# Fitting a helical minibinder to HPPK

The surface that this binder covered lies mostly near the C-terminus of 2-amino-4-hydroxy-6-hydroxymethyldihydropteridine pyrophosphokinase (HPPK), an enzyme of folate biosynthesis. Its helices and loops present hydrophobic side chains, interspersed with polar residues and exposed backbone.

Target sequence: MAAKVSAFIGIGANLGDARVQVEQALAALARLPQSRLTAQSRLFRTAPVDAGGDDFINAVARIETELPAPALLEQLQALELAAGRERPFRNAPRTLDLDLLLYGDQVIDTPALTVPHPRLAQRAFALIPLLQIDPFISIPGHGAAHQFVPRVADQAITKL

Starting binder, 63 residues in three helices: EDIIEKFFELERKYLKGDFDDDDREEALDLFDEIIDAFSEGEIDPDFADYAREANELYKQRRR

A model of the two together, with the target as the first chain:
Amino acid sequence: MAAKVSAFIGIGANLGDARVQVEQALAALARLPQSRLTAQSRLFRTAPVDAGGDDFINAVARIETELPAPALLEQLQALELAAGRERPFRNAPRTLDLDLLLYGDQVIDTPALTVPHPRLAQRAFALIPLLQIDPFISIPGHGAAHQFVPRVADQAITKL
Amino acid sequence: EDIIEKFFELERKYLKGDFDDDDREEALDLFDEIIDAFSEGEIDPDFADYAREANELYKQRRR
């Protein structure tokens, strides 16, 4: 029998109706093959990394999945691609980002995939929603995730 | 009542393996209150101190 793993997916959008895009992504994650959505965070508004962009809407989802991590990544990439099909011109910004933040307690370091996500502990828009659904979660190799909250305190984030 | 102190008391229960579904629901509620203050662009100094202390205990348990 295939093992079931809890995986955590970071979700972000900042173009078009970003709230709708994130809500649609959550619905799509709930329908992934061999997977079940087991938790989702609130939606959050965050400042863009560069000063010229629109605010992001972010969330984190927990899914229980039988998909191996590479297969899950392919599913996430397919969802990002589908969301971007309505690009008005070449090089238009993407409307949806999906990041594999954690995959059980595994450490994965391949050219195609790094888990835990290498910037998880540095980004309020991933860390805070993650902690909202699992406040005592550990980041494999780094200890309790909540220890990093002070390090992201200067990043604006507002719960919706 | 100090919501940060209570949150980290629940973490100690979690680390001891004495952590049930009621404790989990309470921890989620308390963290939600903590992030409301955080979302206003400020971090509670007590949270940083408790987080630092908890991390040291984590390291001791891994040794």

None of these designs was made or assayed, and both their structures and their binding outcomes are predictions.

In the starting model, binder helix 1 lay against target P135, F136 and H146. Helix 2 crossed target I128, L131 and Q132 and reached K159, while helix 3 followed the stretch from A144 to P150. Each variant was built from the best design so far, the incumbent, and compared with it.

## The surface around target F136 and H146

The first variant combined F8L in helix 1 with R24Y and A27E in helix 2, and ranked far lower than the starting design. Binder F8 had rested on target H146 and A27 on F136, while R24 only grazed D134. The variant could not be placed reliably on the target, so its contacts were unknown. Removing an aromatic ring or putting a charge beside F136 could each have been costly.

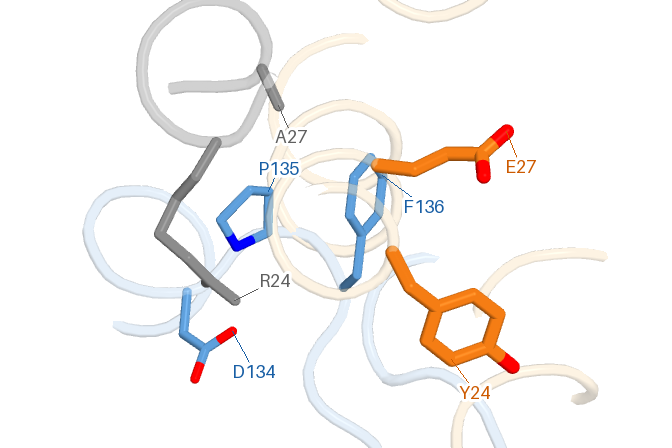
A27E and R24Y near target D134, P135 and F136, with the variant overlaid on the earlier pose and old side chains in gray, new ones in orange and target residues in blue. Each close-up shows one of several predicted models, with close polar atoms joined by dashes; some don't hold up in repeat predictions, and the text doesn't count them.

E11Y in helix 1, with I35D and F38K in helix 2, was predicted to destabilize the complex severely. Binder E11 had hydrogen-bonded to target H146, while I35 and F38 covered a hydrophobic patch including target F44, I128, V149 and I157. No dependable pose emerged. Charged groups are expensive to strip of water, which made the helix 2 substitutions plausible causes.

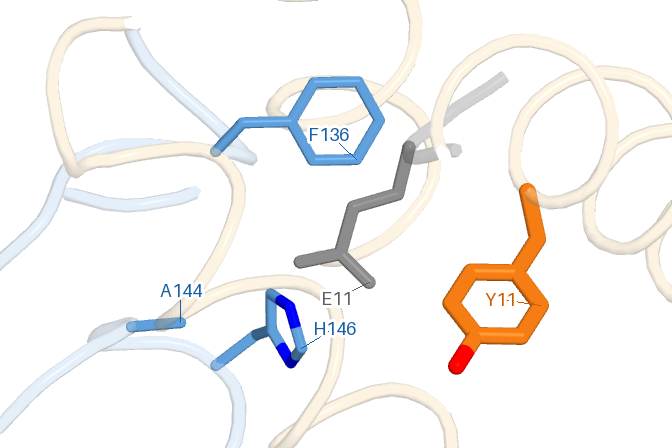
E11Y near target F136, A144 and H146, with the variant overlaid on the earlier pose.

Predicted binding was reduced when E11L was combined with F19L in the first loop and Y58I in helix 3. Binder E11 and F19 had both touched target F136, and Y58 had lain against A144. Aliphatic replacements offered neither flat rings nor hydrogen-bonding groups, but the binding mode was uncertain and no one substitution could be blamed.

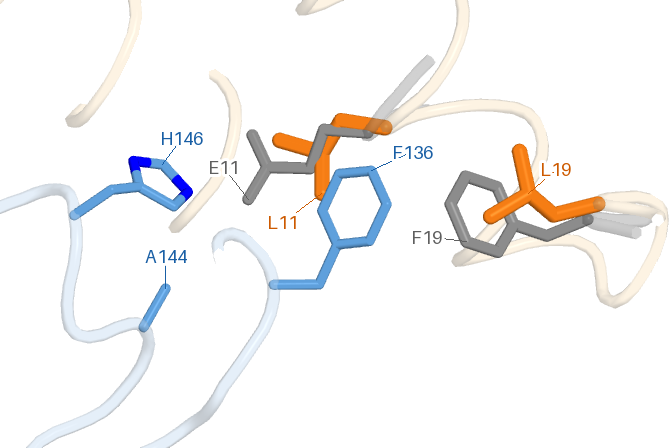
E11L and F19L beside target F136, A144 and H146.

## Helix 3 and the target segment from A144 to Q147

Y58L alone ranked lower. The tyrosine had contacted target A144, and the leucine variant had no well-defined pose. Together with the preceding result, this suggested that hydrophobicity was insufficient here and that the reach, ring or hydroxyl of tyrosine mattered.

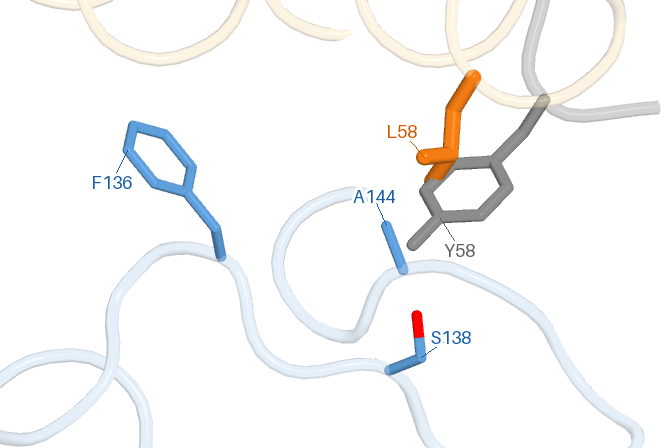
Y58L beside target F136, S138 and A144.

A51S, in helix 3, greatly improved predicted binding and became the incumbent. Alanine had scarcely reached target H146 and Q147. Serine hydrogen-bonded to the backbone of both and to the H146 side chain. Its hydroxyl probably satisfied these polar groups while adding little bulk. The gain came even though binder I35 lost contact with target K159, and F38 with A153.

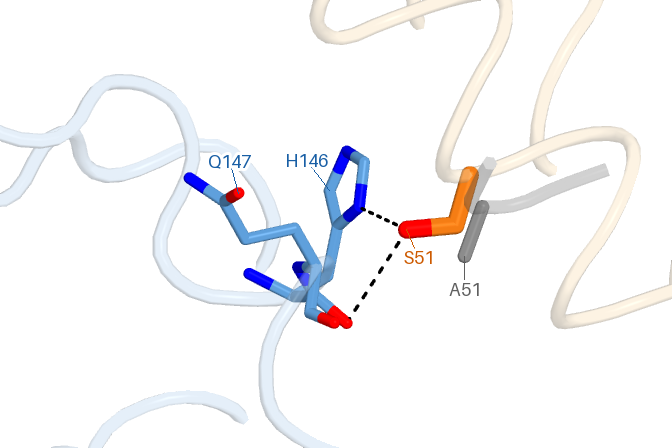
A51S beside target H146 and Q147.

## Helix 2 and the patch around target I128

For F7W and L10A in helix 1 with F31W in helix 2, the predicted effect was negative. Binder W7 kept target P135 and F136 and added H146, and A10 still touched F136. W31 left target P135, reached I128 and V149, and hydrogen-bonded to the I128 backbone. Nearby, binder L28 lost target I133 and I35 lost Q132. The larger rings may have shifted the helix, although gains elsewhere left the contacts without a clear explanation for the decline.

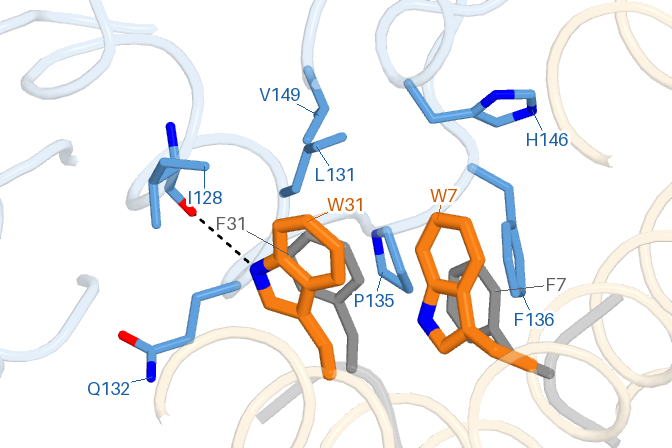
F31W and F7W among target residues including I128, L131, P135, F136 and H146.

Combining F7W with A27W and S39Y in helix 2 gave a design that ranked lower. Binder W27 traded target F136 for P135 and hydrogen bonds to the L131 and Q132 backbone. Y39 gave up serine's bond to the target I157 backbone and lay on V149 and A153. Binder F8 and E11 both stopped packing against H146, so the added bulk may have disturbed helix 1.

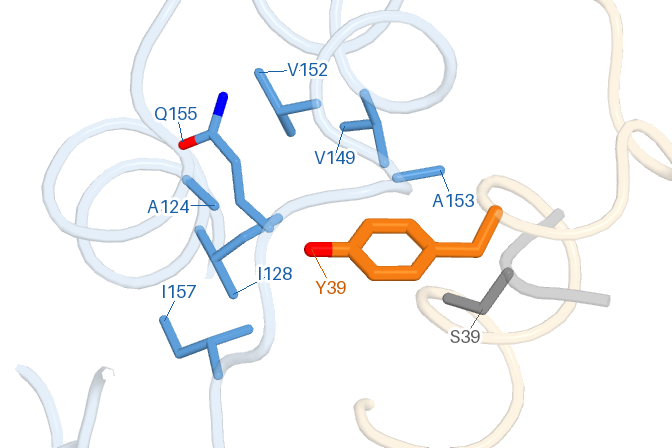
S39Y near target V149, A153 and I157, with the old binder overlaid on the new pose.

L28W and D32Y in helix 2, with I43W in the following loop, sharply reduced predicted binding. Binder D32 had formed a salt bridge with target K159 and a hydrogen bond to Q132, whereas Y32 merely leaned on K159. W28 exchanged target I133 and P135 for Q132, and W43 kept P150 but lost A153. Both the missing charge pair and poorly accommodated rings may have contributed.

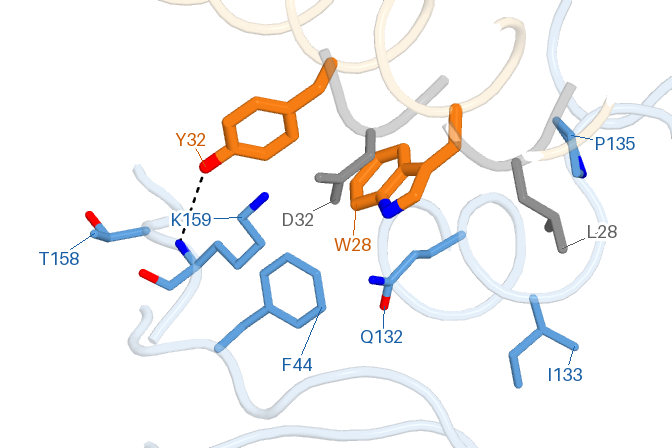
L28W and D32Y near target Q132, I133, P135 and K159.

D22A and S39I in helix 2, with F47Y in helix 3, were predicted to stabilize the complex, and all were carried forward. Binder I39 replaced a backbone hydrogen bond with packing along target I157, T158 and K159. Y47 preserved the ring's contacts with target V149 and P150 and added a hydrogen bond to the H146 backbone. Either change could explain the gain, and position 22 had no persistent target contact before or after.

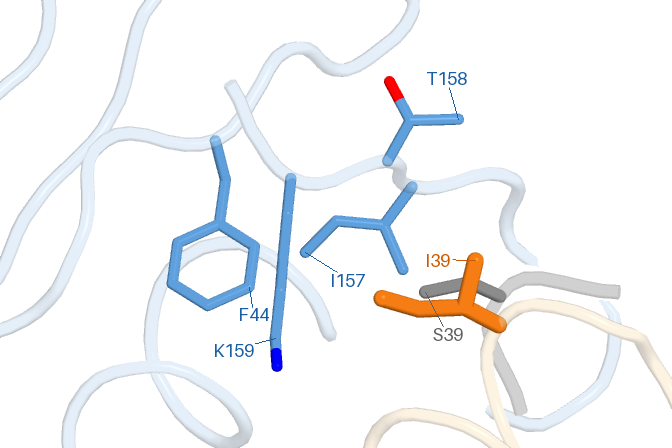
S39I beside target F44, I157, T158 and K159.

## The contacts with target P135, F136 and H146

A variant with F8S, F31V and S51I, one in each helix, ranked far lower. Binder S8 no longer reached target H146, and V31 kept P135 but lost L131 and H146. The I51 side chain could not make serine's hydrogen bonds, and binder Y47 also lost its bond to the H146 backbone. Every substitution thus withdrew contact from the same histidine, a likely reason for the size of the effect.

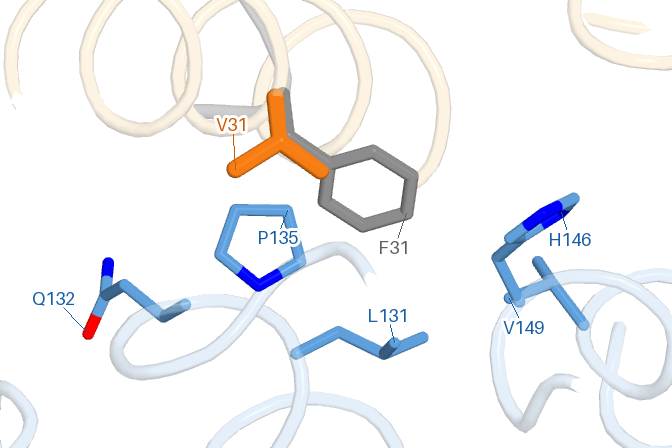
F31V among target L131, Q132, P135, H146 and V149.

The predicted effect of E11I and Y14I in helix 1, with I35M in helix 2, was strongly negative. Binder E11 and Y14 had contacted target F136, and I35 had sat against I128 and Q132. Flexible methionine may have fitted less well than branched isoleucine, but without a trustworthy pose the cause remained unresolved.

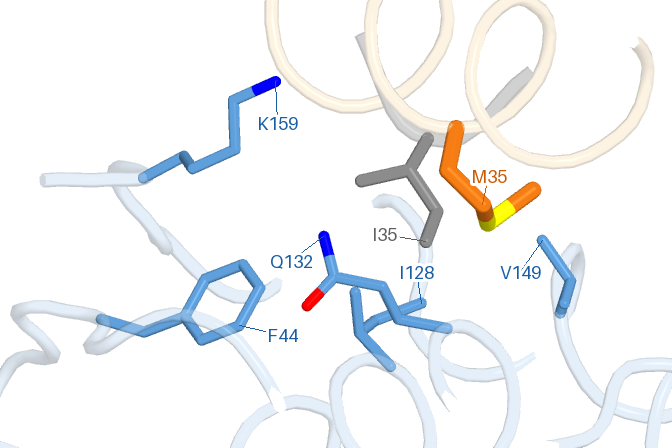
I35M near target F44, I128, Q132, V149 and K159.

F8N by itself greatly reduced predicted binding. Asparagine lost the contact with target H146, and binder S51 lost its bond to the Q147 backbone. Binder F7 picked up H146 without rescuing the design. Since the variants containing L8 and S8 had also fared badly, an aromatic ring against this histidine appeared important.

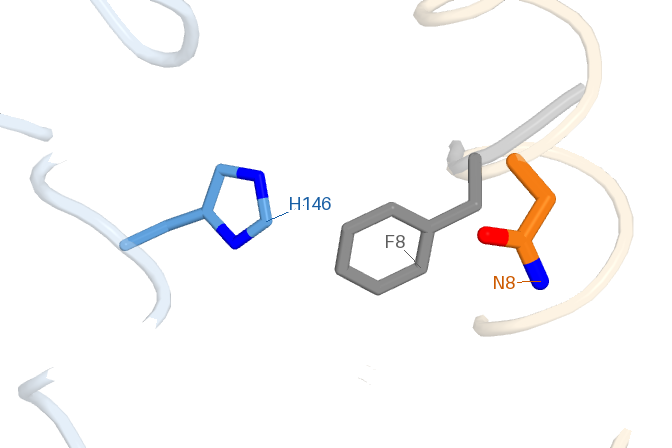
F8N beside target H146.

With F31M in helix 2 and D49R and Q60E in helix 3, predicted binding was essentially unchanged, and the incumbent stayed. Binder M31 retained target L131 and P135 but lost H146. Positions 49 and 60 had no lasting target contacts in either form, consistent with their tolerating altered charge.

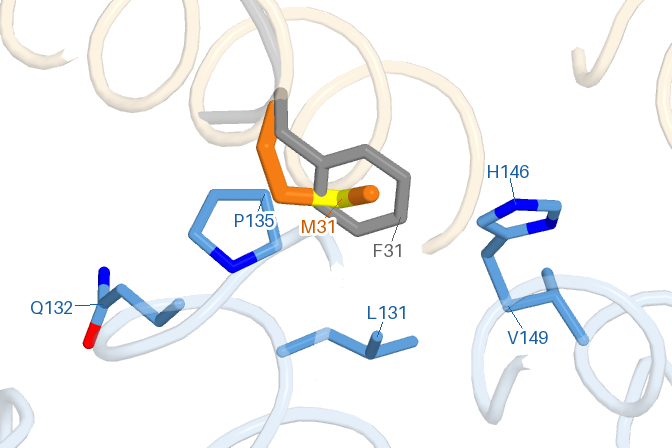
F31M, from the combined variant, near target L131, P135 and H146.

Y14Q, in helix 1, ranked about level with the incumbent and was not adopted. Glutamine lay against target F136 as tyrosine had, suggesting that this contact did not require a ring.

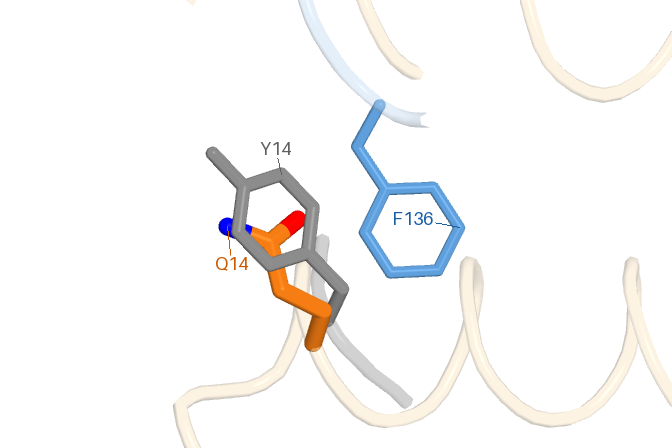
Y14Q beside target F136.

On its own, F31M had a roughly neutral predicted effect and was not retained. Methionine again covered target L131 and P135 without reaching H146. A long nonpolar side chain therefore seemed sufficient here, whereas the shorter valine had lost L131.

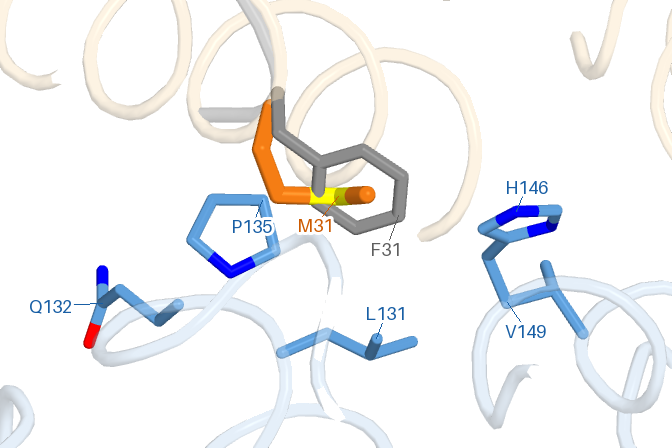
F31M alone near target L131, P135 and H146.

## The margins and polar contacts of the interface

I4A, R24A and R61V, in helices 1, 2 and 3 respectively, together ranked higher and entered the incumbent. None of these positions held a steady target contact before or after, and binder N55 lost a hydrogen bond to target Q147. The contacts did not explain the improvement, which might have arisen within the binder itself.

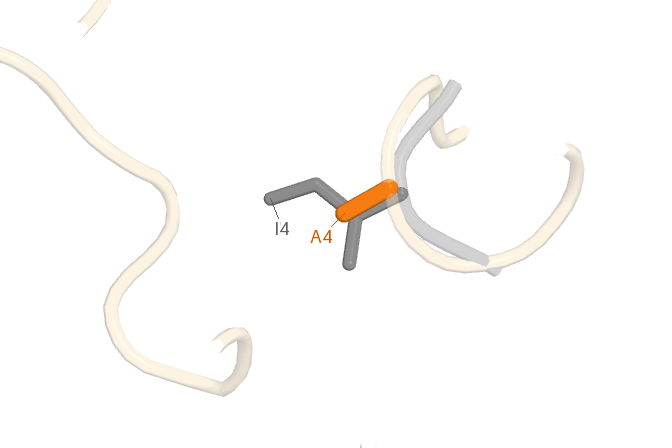
I4A, with no target residue close enough to be drawn.

F7E, D32L and S51H, again one per helix, were predicted to destabilize the complex greatly. Binder F7 had covered target P135 and F136, D32 had paired with K159, and S51 had bonded to H146 and Q147. The variant's placement was unreliable, but each change carried a plausible cost: a charge on a nonpolar surface, a missing salt bridge, and a ring where a small hydroxyl had fitted.

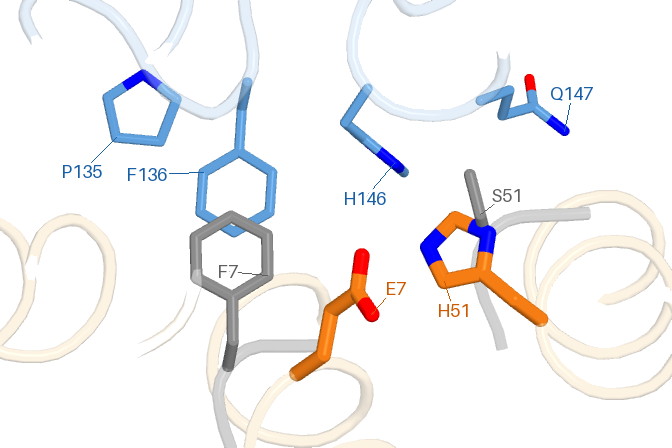
S51H and F7E near target P135, F136, H146 and Q147.

E11R and Y14Q in helix 1, with I43L in the second loop, improved predicted binding and were kept. Binder R11 stayed on target F136 but gave up glutamate's contacts with H146, and Q14 also remained on F136. L43 settled against target V149 and P150, where isoleucine had only brushed V149. Binder S51 regained its bond to the H146 backbone, while F31 lost contact with that residue. The earlier neutrality of Y14Q pointed toward R11 or L43, but neither was isolated.

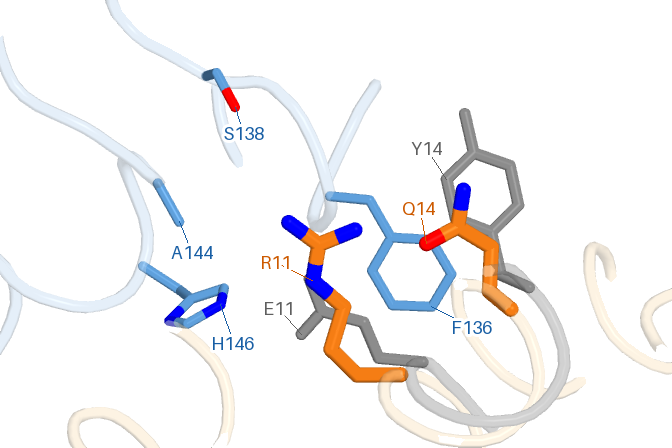
E11R and Y14Q near target F136, S138, A144 and H146.

## The interface as a whole

This last variant was the best design overall, ranking far higher than the start and having a confidently predicted interface. It carried I4A, E11R, Y14Q, D22A, R24A, S39I, I43L, F47Y, A51S and R61V.

Final sequence: EDIAEKFFELRRKQLKGDFDDADAEEALDLFDEIIDAFIEGELDPDYADYSREANELYKQVRR

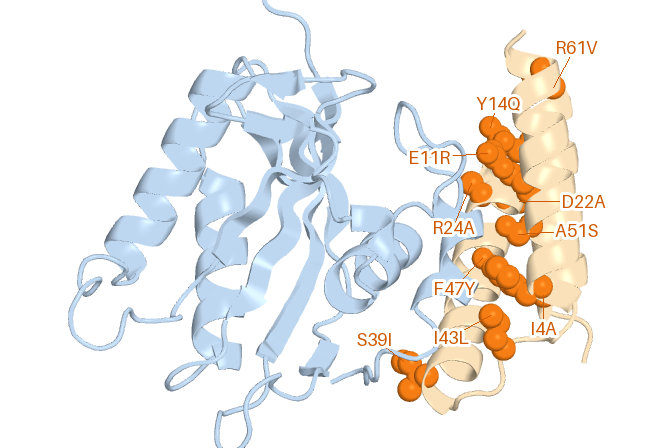
The final complex, with the target in pale blue, the binder in pale orange and side chains that differ from the start as orange spheres.

The predictions favored a binder that surrounded target H146. The clearest evidence, from single substitutions, supported phenylalanine at binder position 8 and a small hydroxyl side chain at 51. Tyrosine was also preferred to leucine at 58, where it finally hydrogen-bonded to target S138. Binder Y47 added a bond to the H146 backbone, although its contribution was never separated.

The favored interface also had a broad nonpolar face. Binder F7, F19 and A27 covered the target loop at P135 and F136, with phenylalanine or methionine at 31 against L131 and P135. Binder I35, F38, I39 and L43 continued this face across target I128, V149, P150 and I157, and acidic D32 and D36 paired with K159. Long polar side chains were acceptable at binder positions 11 and 14.

On the less specific evidence of combined substitutions, the predictions favored keeping charges away from binder positions 7, 27, 35 and 38, preserving the acid at 32, and avoiding both bulky residues at 51 and tryptophans along the helix 2 contact face.